# Side-chain replacements in a nanobody against a Pseudomonas YopT-type peptidase domain

A protein surface that mixes exposed hydrophobic groups with long, charged side chains sets a binder two tasks at once: to cover the nonpolar patches closely, and to leave each nearby charge either solvated or paired. That was the problem facing a nanobody (VHH) designed against a peptidase C58 YopT-type domain-containing protein from Pseudomonas. All structures and outcomes here were computed rather than measured, with each replacement judged by its predicted interface.

Target sequence: MKERLLNLCKKYDVEIVKDYRQYDDRAMRSYDLTRGGWCHGMVIDWLRCKRKSIDFWESLNSDSGKSRVRFLMARQEMVLLKGTFADTKPQVQAGMSSAGLVLRTLELCAGSNDQVCATALVNSLLRGEGRYRYFSIHDGLGTAHAMGFLRSQTQLVFMDPNAGEFVFPAESVFGLWLLEYLKLMRYESKGWLKTCLVQSFG

Starting nanobody: EVQLVESGGGLVQPGRSLTLSCAASGFTFSLRVTGWYRQAPGKQRELVAAIFETLIFYADSVKGRFTISRDNAKNSIYLQMNSLRPEDTALYYCAAPKDSYGNKYWGQGTQVTVSS

A model of the two together, with the target as the first chain:
């Protein structure tokens, strides 16, 4: 784990459940998916595992878990070959439906600059109906990065395939931490905060 | 570097068959969703068929007539085109995903012309 991320978690008393970077996973790289990443499939399967009380990281460490994530990625890629790349909502909803989760709210977050968009994203993640959130950040040019958030009265859990899994003591802590996290991960400087999409499931 | 090379095109009469081949270097077909596109004169490029393991897609206009397949040992994909019609006349390309922006690796294309 990078020192800056560890320090950010210490600053906000954030529990690090898993240190994981998808581009460092040699077994997943053998599927040639690492060039575009596999965040879509990881987030859907992570949320499935949370719903079913399955340890996602143990599952991902198995051949069957890796194959499941790869198959989810292939379904999205099949749609992208048809030229409908910008509309990933049906694929996310289909993947979540197979996990027994139904879309409750859908929010597009945008703003005049990256900070306004990031603030709208935080607000959207902390509202909406349902406990399970698949959310994505977009550069407006066809790139999207997916992350997961579990929100309930007793649980605040965030997962980014580029960093791992984190548990938060309070919603206000998550909000402040996420704003700094998006900068630390260079998502803001890469221009990946032109729009954000939050899909909440229950 | 990734290279995709199509072959098997030609001039054929309506109702006949052709098999297109695409061989890859610098890219492994079995690890990605890959497929065939075509572009008729004056039209936009359209997806014809795609394959990944047991997942297969066909455009409605070719379903039941065309069959996509993959040979992992030869690192190749194929398009068996049966009952060819004049409207199947097009430049056929194999394609593979390059990145999450929707960019693709393309071959040079192979011409299929169906006329009497």
């Amino acid at each position: 784990m990078k020192e800056r991320l560890l320090n950010l978690c210490k600053k906000y008393d954030v529990e690090i459940v898993k240190d994981y970077r998808q581009y460092d996973d040699r077994a997943m790289r053998s599927y040639d998916l690492t060039r575009g990443g596999w965040c879509h499939g990881m987030v859907i399967d992570w949320l499935r595992c949370k719903r079913k009380s399955i340890d996602f990281w143990e599952s991902l460490n198995s051949d069957s878990g890796k194959s499941r994530v790869r198959f989810l990625m292939a379904r999205q890629e099949m749609v992208l070959l048809k030229g409908t790349f910008a509309d990933t909502k049906p694929q996310v909803q289909a993947g979540m439906s197979s996990a027994g989760l139904v879309l409750r709210t859908l929010e597009l977050c945008a703003g005049s600059n990256d900070q306004v968009c990031a603030t709208a994203l935080v607000n959207s993640l902390l509202r909406g109906e349902g406990r399970y959130r698949y959310f994505s950040i977009h550069d407006g040019l066809g790139t999207a990065h997916a992350m997961g958030f579990l929100r309930s009265q007793t649980q605040l859990v965030f997962m980014d395939p580029n960093a791992g899994e984190f548990v938060f003591p309070a919603e206000s802590v998550f909000g402040l931490w996420l704003l700094e996290y998006l900068k630390l991960m260079r998502y803001e400087s890469k221009g990946w905060l032109k729009t954000c999409l939050v899909q909440s499931f229950g | 570097e990734v290279q995709l090379v199509e072959s098997g095109g030609g001039l054929v009469q309506p109702g006949r068959s052709l098999t297109l081949s695409c061989a890859a270097s610098g890219f492994t077909f079995s690890l990605r969703v890959t497929g065939w596109y075509r572009q008729a004169p004056g039209k936009q490029r359209e997806l014809v068929a795609a394959i990944f393991e047991t997942l297969i897609f066909y455009a409605d206009s070719v379903k039941g007539r065309f069959t996509i397949s993959r040979d992992n040992a030869k690192n190749s994909i194929y398009l068996q085109m049966n009952s060819l019609r004049p409207e199947d006349t097009a430049l056929y390309y194999c394609a593979a995903p390059k990145d999450s922006y929707g960019n693709k690796y393309w071959g040079q294309g192979t011409q299929v012309t169906v006329s009497s």

Residues are numbered sequentially along each chain, not by an antibody scheme. Each candidate was built on the best design so far, called the template, and compared with it.

## Candidate 1: p.Tyr105Lys

The binder's Tyr105, at the end of CDR3, was replaced by lysine. The starting design could not be placed reliably on the target, so none of its residues had assignable contacts. The replacement was predicted to be neutral, and the template was kept. Trading the aromatic ring for a flexible cation left the placement uncertain.

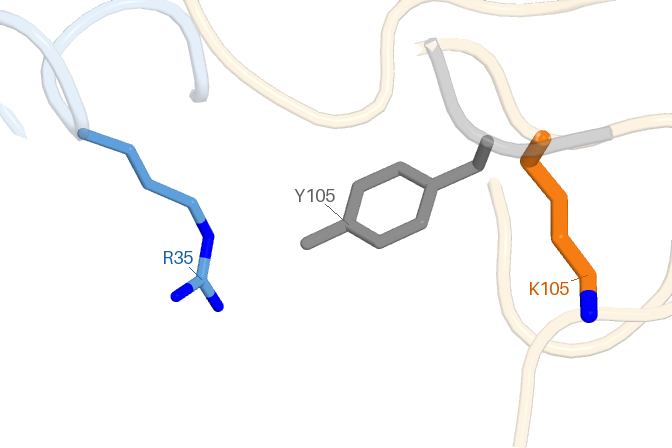
The site of p.Tyr105Lys, with the old side chain in gray, the new one in orange and target Arg35 in blue. Dashes in these pictures mark polar contacts in a single prediction; only those that persist from model to model count as bonds in the text.

## Candidate 2: p.Val33Tyr

In CDR1, the binder's small, β-branched Val33 became tyrosine. This was predicted to be deleterious. No dependable binding mode emerged, so poor accommodation of the larger ring was only a possible explanation.

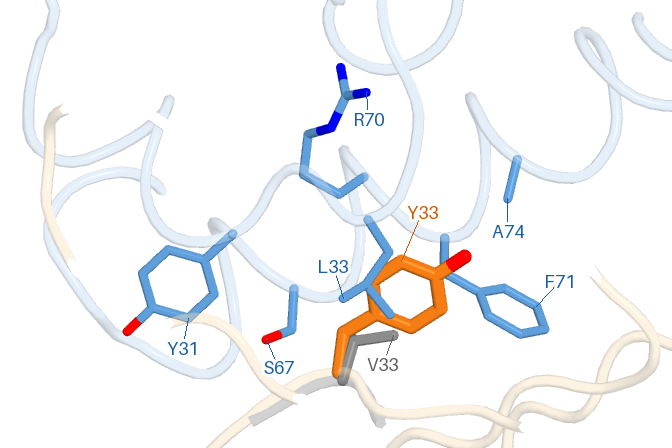
p.Val33Tyr, with the old binder laid onto the new pose and target residues including Tyr31, Arg70 and Phe71.

## Candidate 3: p.Ala50Pro

Proline replaced the binder's Ala50, where a β-strand leads into CDR2. The predicted effect was deleterious, and the complex remained ill defined. Proline lacks a backbone amide hydrogen and may have disturbed strand pairing within the nanobody.

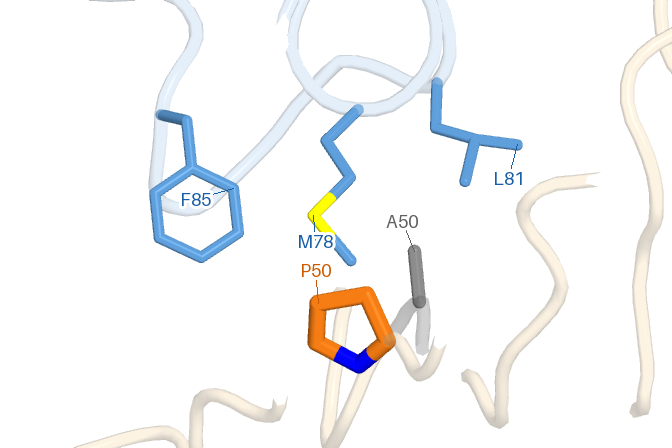
p.Ala50Pro, shown with target Met78, Leu81 and Phe85.

## Candidate 4: p.Phe57Glu and p.Tyr101Phe

This candidate put an acid in place of Phe57 in CDR2 and removed the hydroxyl from Tyr101 in CDR3. Together the replacements were predicted to be neutral, and neither was retained. The model gave no trustworthy partners for either position, before or after.

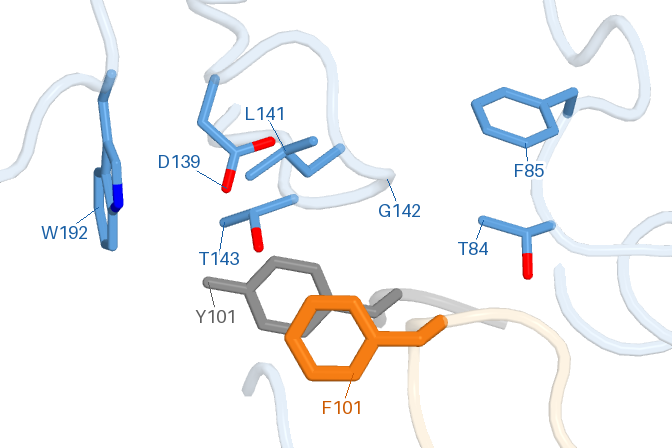
p.Tyr101Phe, shown with target residues including Thr84, Phe85, Asp139 and Trp192.

## Candidate 5: p.Phe52Pro

The binder's Phe52, in CDR2, was changed to proline, a replacement predicted to be deleterious. With the docking still unsettled, the loss of a broad aromatic surface could not be separated from the new constraint on the backbone.

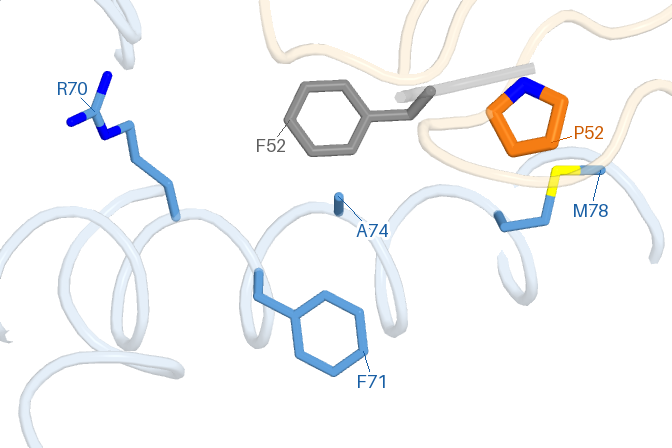
p.Phe52Pro, shown with target Arg70, Phe71, Ala74 and Met78.

## Candidate 6: p.Phe57Glu

Here glutamate replaced the binder's Phe57 on its own. The prediction was neutral, the orientation stayed uncertain and the template was unchanged. Read alongside candidate 4, this suggested that the starting design depended little on either the Phe57 ring or the Tyr101 hydroxyl.

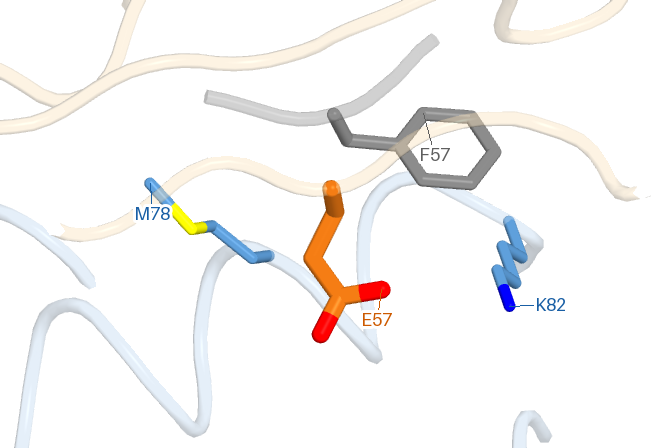
p.Phe57Glu, shown with target Met78 and Lys82.

## Candidate 7: p.Val33Asn and p.Lys104Leu

Val33 in CDR1 became a polar asparagine, while Lys104 in CDR3 became a nonpolar leucine. The pair was predicted to be deleterious. There were no reliable contacts to explain the loss, and either replacement could have caused it.

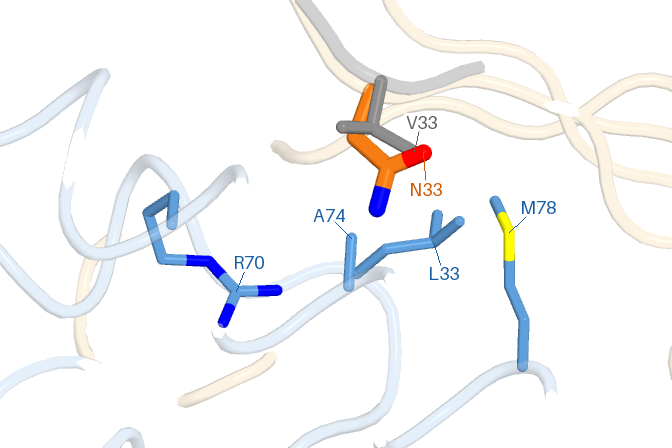
p.Val33Asn, with the old binder superposed on the new pose beside target Leu33, Arg70, Ala74 and Met78.

## Candidate 8: p.Ile51Pro and p.Tyr101Trp

Proline took the place of Ile51 in CDR2, and tryptophan that of Tyr101 in CDR3. The combination came out as deleterious in the prediction, again without a credible placement. Ile51 usually packs into the body of a nanobody, making proline a plausible liability, but the bulky indole may also have contributed.

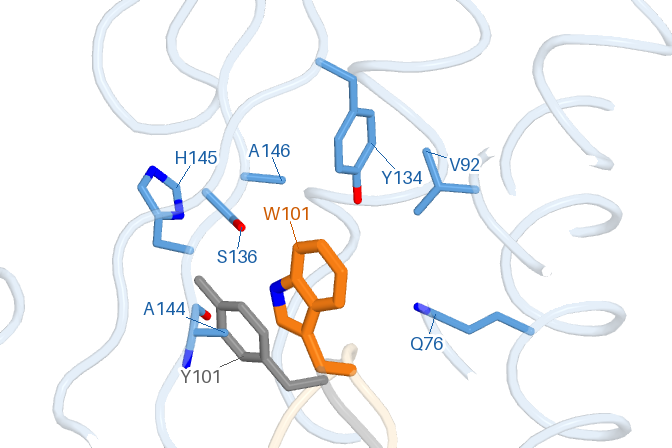
p.Tyr101Trp, with the old binder laid onto the new pose and target residues including Gln76, Tyr134 and His145.

## Candidate 9: p.Phe27Tyr and p.Val33Lys

Both replacements fell in CDR1, adding a hydroxyl to Phe27 and a long, charged side chain in place of Val33. They were predicted to be deleterious. Each made a hydrophobic position more polar, but the interface was too uncertain to show whether that mattered.

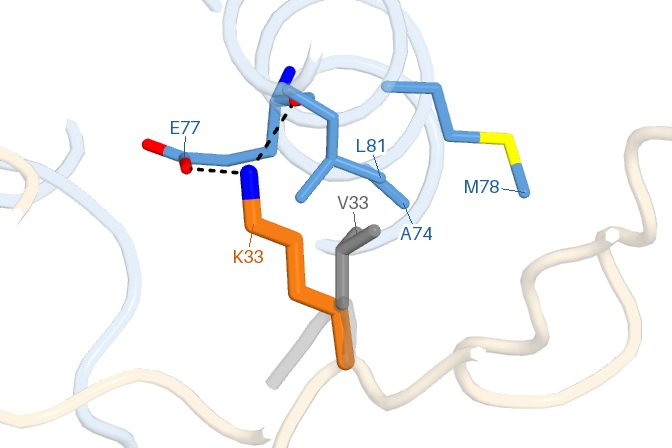
p.Val33Lys, shown with target Ala74, Glu77, Met78 and Leu81.

## Candidate 10: p.Ser100Glu and p.Tyr101Pro

The CDR3 neighbours Ser100 and Tyr101 became glutamate and proline. A deleterious effect was predicted. The added charge or the stiffer backbone might have altered the loop, although no well-defined complex supported either reading.

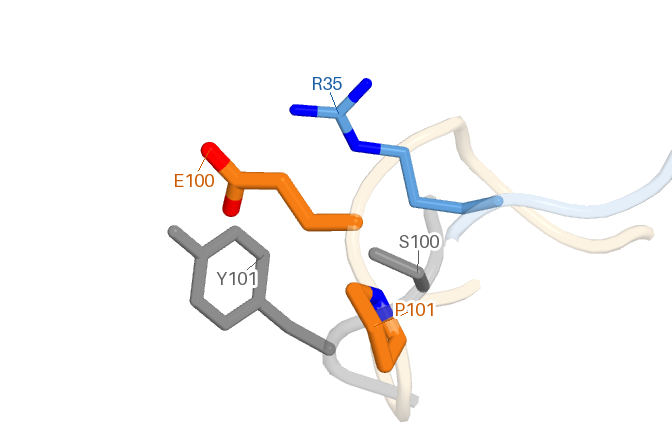
p.Ser100Glu and p.Tyr101Pro, with the old binder superposed on the new pose and target Arg35 drawn.

## Candidate 11: p.Val33Met

Methionine replaced the binder's Val33, keeping the position hydrophobic while lengthening the side chain. It was predicted to be deleterious, and its contacts could not be assigned. Hydrophobicity alone appeared insufficient at this position.

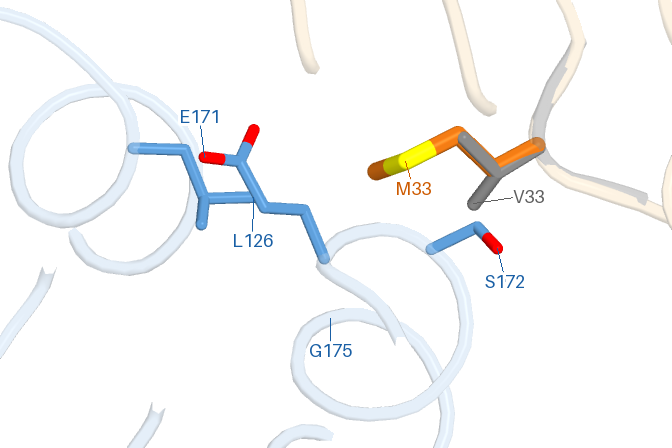
p.Val33Met, with the old binder laid onto the new pose beside target Leu126, Glu171, Ser172 and Gly175.

## Candidate 12: p.Phe57Asp and p.Tyr101Arg

Two aromatic residues became charged, with aspartate replacing Phe57 in CDR2 and arginine replacing Tyr101 in CDR3. The pair was predicted to be beneficial, and this candidate became the template.

The nanobody now had a placement that could be interpreted. Its Asp57 lay in marginal contact with target Met78 and Lys82, and its Arg101 grazed target Thr84. A carboxylate near Lys82 made electrostatic sense, but glutamate at the same position had been neutral, so negative charge alone was an unlikely explanation. The shorter reach of aspartate, the arginine or both could have been responsible, and such light contacts did not settle the question.

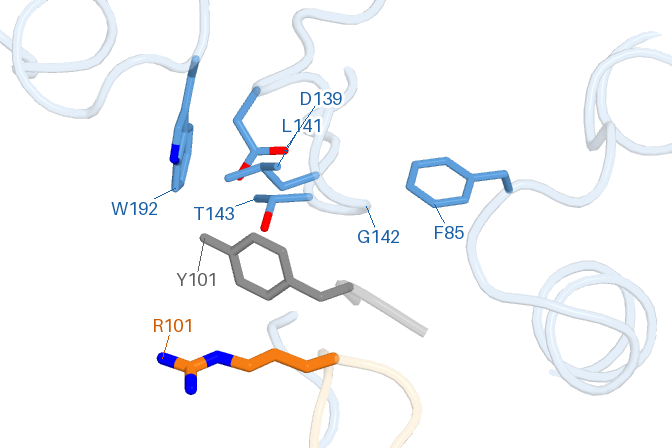
p.Tyr101Arg, shown with target residues including Phe85, Asp139, Leu141 and Trp192.

## Candidate 13: p.Val33Met

In the new template, the binder's Val33 rested against Ala74, Glu77 and Met78 on a target helix. Replacing it with methionine in this background was predicted to be strongly deleterious.

The defined binding mode was lost. Compact valine probably fitted the shallow space beside target Ala74, where a longer side chain would hold the surfaces apart. A need for a small, nonpolar residue was also consistent with the earlier tyrosine, asparagine and lysine candidates, though the latter two carried second replacements.

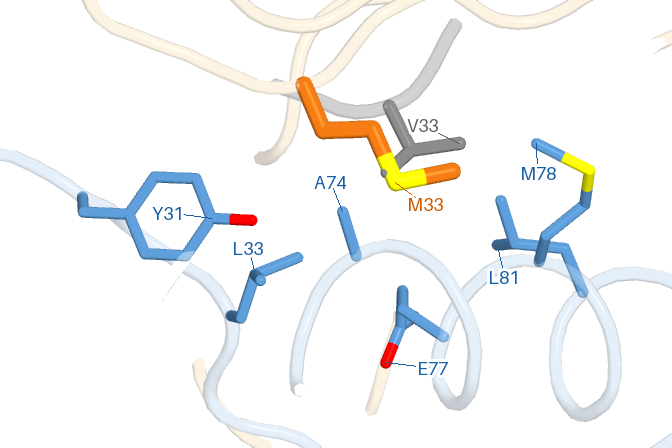
p.Val33Met, shown with target residues including Ala74, Glu77, Met78 and Leu81.

## Candidate 14: p.Ile51Trp

The binder's Ile51, which only brushed target Met78, was replaced by tryptophan. The predicted effect was strongly deleterious, and the nanobody could no longer be positioned with confidence.

So slight a contact hardly accounted for so large a loss. More likely, isoleucine supported the shape of CDR2 from within, a role that neither tryptophan nor the proline of candidate 8 would be expected to fill.

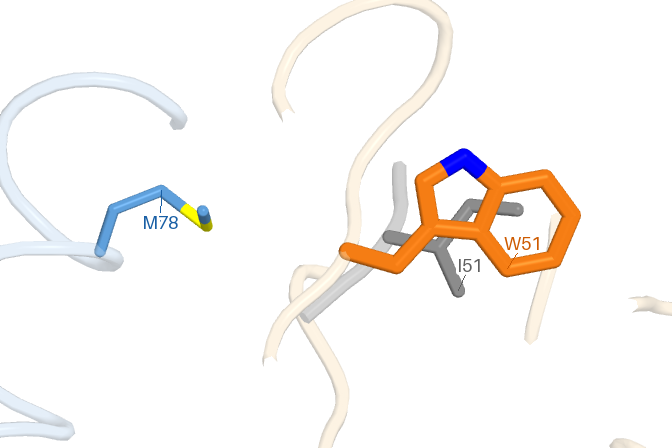
p.Ile51Trp, shown with target Met78.

## Candidate 15: p.Glu53Leu and p.Asp99Thr

Glu53 in CDR2 formed a salt bridge with target Arg70 and lay against target Phe71, while Asp99 in CDR3 just reached target Thr34. They were changed to leucine and threonine, respectively. This was predicted to be strongly deleterious.

No reliable interface remained. Removing two acids may have reduced complementarity to a site bearing several basic residues. The salt bridge was an obvious suspect, but neither replacement was tested alone.

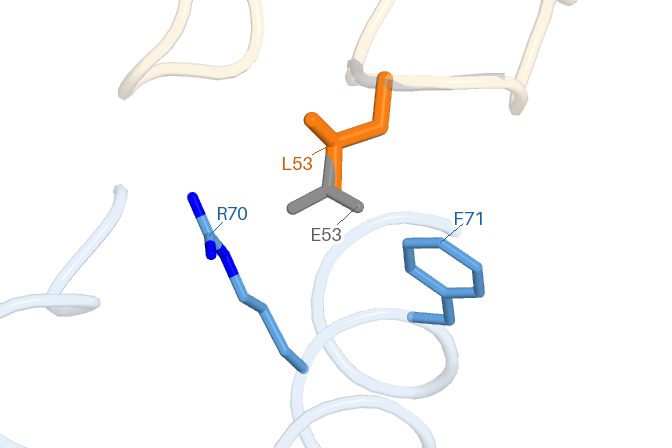
p.Glu53Leu, shown with target Arg70 and Phe71.

## Candidate 16: p.Thr34Met

The binder's Thr34, in CDR1, made no consistent contact with the target and was replaced by methionine. The change was predicted to be strongly beneficial and was carried forward.

Met34 had no persistent target partner either, and the differences appeared elsewhere. The binder's Leu31 gained packing against target Tyr31 and Leu33, together with a backbone hydrogen bond to target Arg70. Meanwhile, the salt bridge between binder Glu53 and target Arg70 disappeared. Position 34 normally faces the nanobody core and is often methionine in natural sequences, so better internal packing may have repositioned CDR1 against the target.

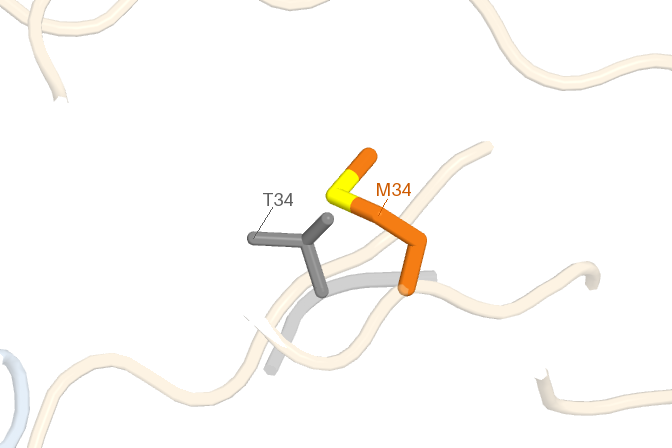
p.Thr34Met, with no target residue near enough to be drawn.

## The design with p.Thr34Met, p.Phe57Asp and p.Tyr101Arg

Candidate 16 was the best design overall. With these three replacements it was predicted to be far better than the starting nanobody, although its modelled interface was only moderately confident.

Final nanobody: EVQLVESGGGLVQPGRSLTLSCAASGFTFSLRVMGWYRQAPGKQRELVAAIFETLIDYADSVKGRFTISRDNAKNSIYLQMNSLRPEDTALYYCAAPKDSRGNKYWGQGTQVTVSS

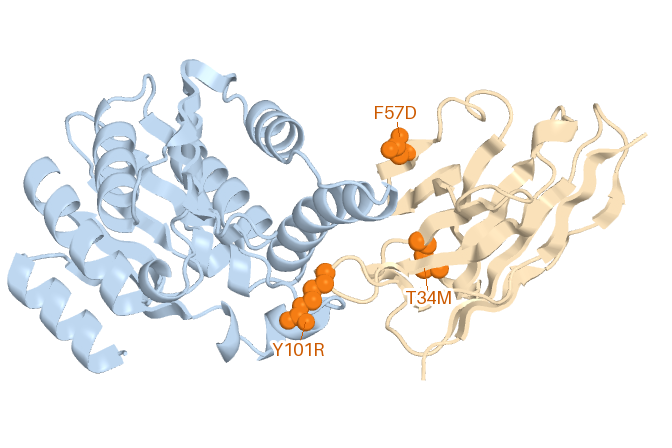
The whole final complex, with the target in pale blue, the binder in pale orange and the side chains from p.Thr34Met, p.Phe57Asp and p.Tyr101Arg as orange spheres.

## What the predictions favored against this target

The predictions favored a largely nonpolar binder surface laid along the target helix from Arg70 to Lys82. At one end, binder Phe52 covered target Arg70, Phe71 and Ala74, while binder Leu55 met Phe71, Ala74 and Arg75. In the middle, small side chains allowed a close approach, with binder Val33 against target Ala74, Glu77 and Met78, and binder Ala50 against Met78. At the other end, binder Leu47, Pro97 and Lys104 gathered around target Leu81, whose backbone formed a hydrogen bond with framework Tyr37. Beside the helix, binder Leu31 and Arg32 packed against target Leu33. Several of these positions were never varied, so their roles rested on the model alone.

The favored design also carried Asp57, which in the final model formed a salt bridge with target Lys82, and Arg101, although the benefit of these two was seen only as a pair. Binder Glu53 kept its contact with target Phe71, while its salt bridge appeared dispensable once Met34 was present. Behind the interface, the predictions preferred methionine at binder position 34 and isoleucine at 51, probably as supports for the contacting loops.

They disfavored larger or more polar residues at binder position 33, tryptophan at 51, proline at positions 50 to 52, and the joint removal of the acids at 53 and 99, with the caveat that some of these were tested only alongside another replacement. Overall, the modelled site favored compact hydrophobic side chains over the middle of the helix, larger ones toward its ends, and well-supported loops to present them.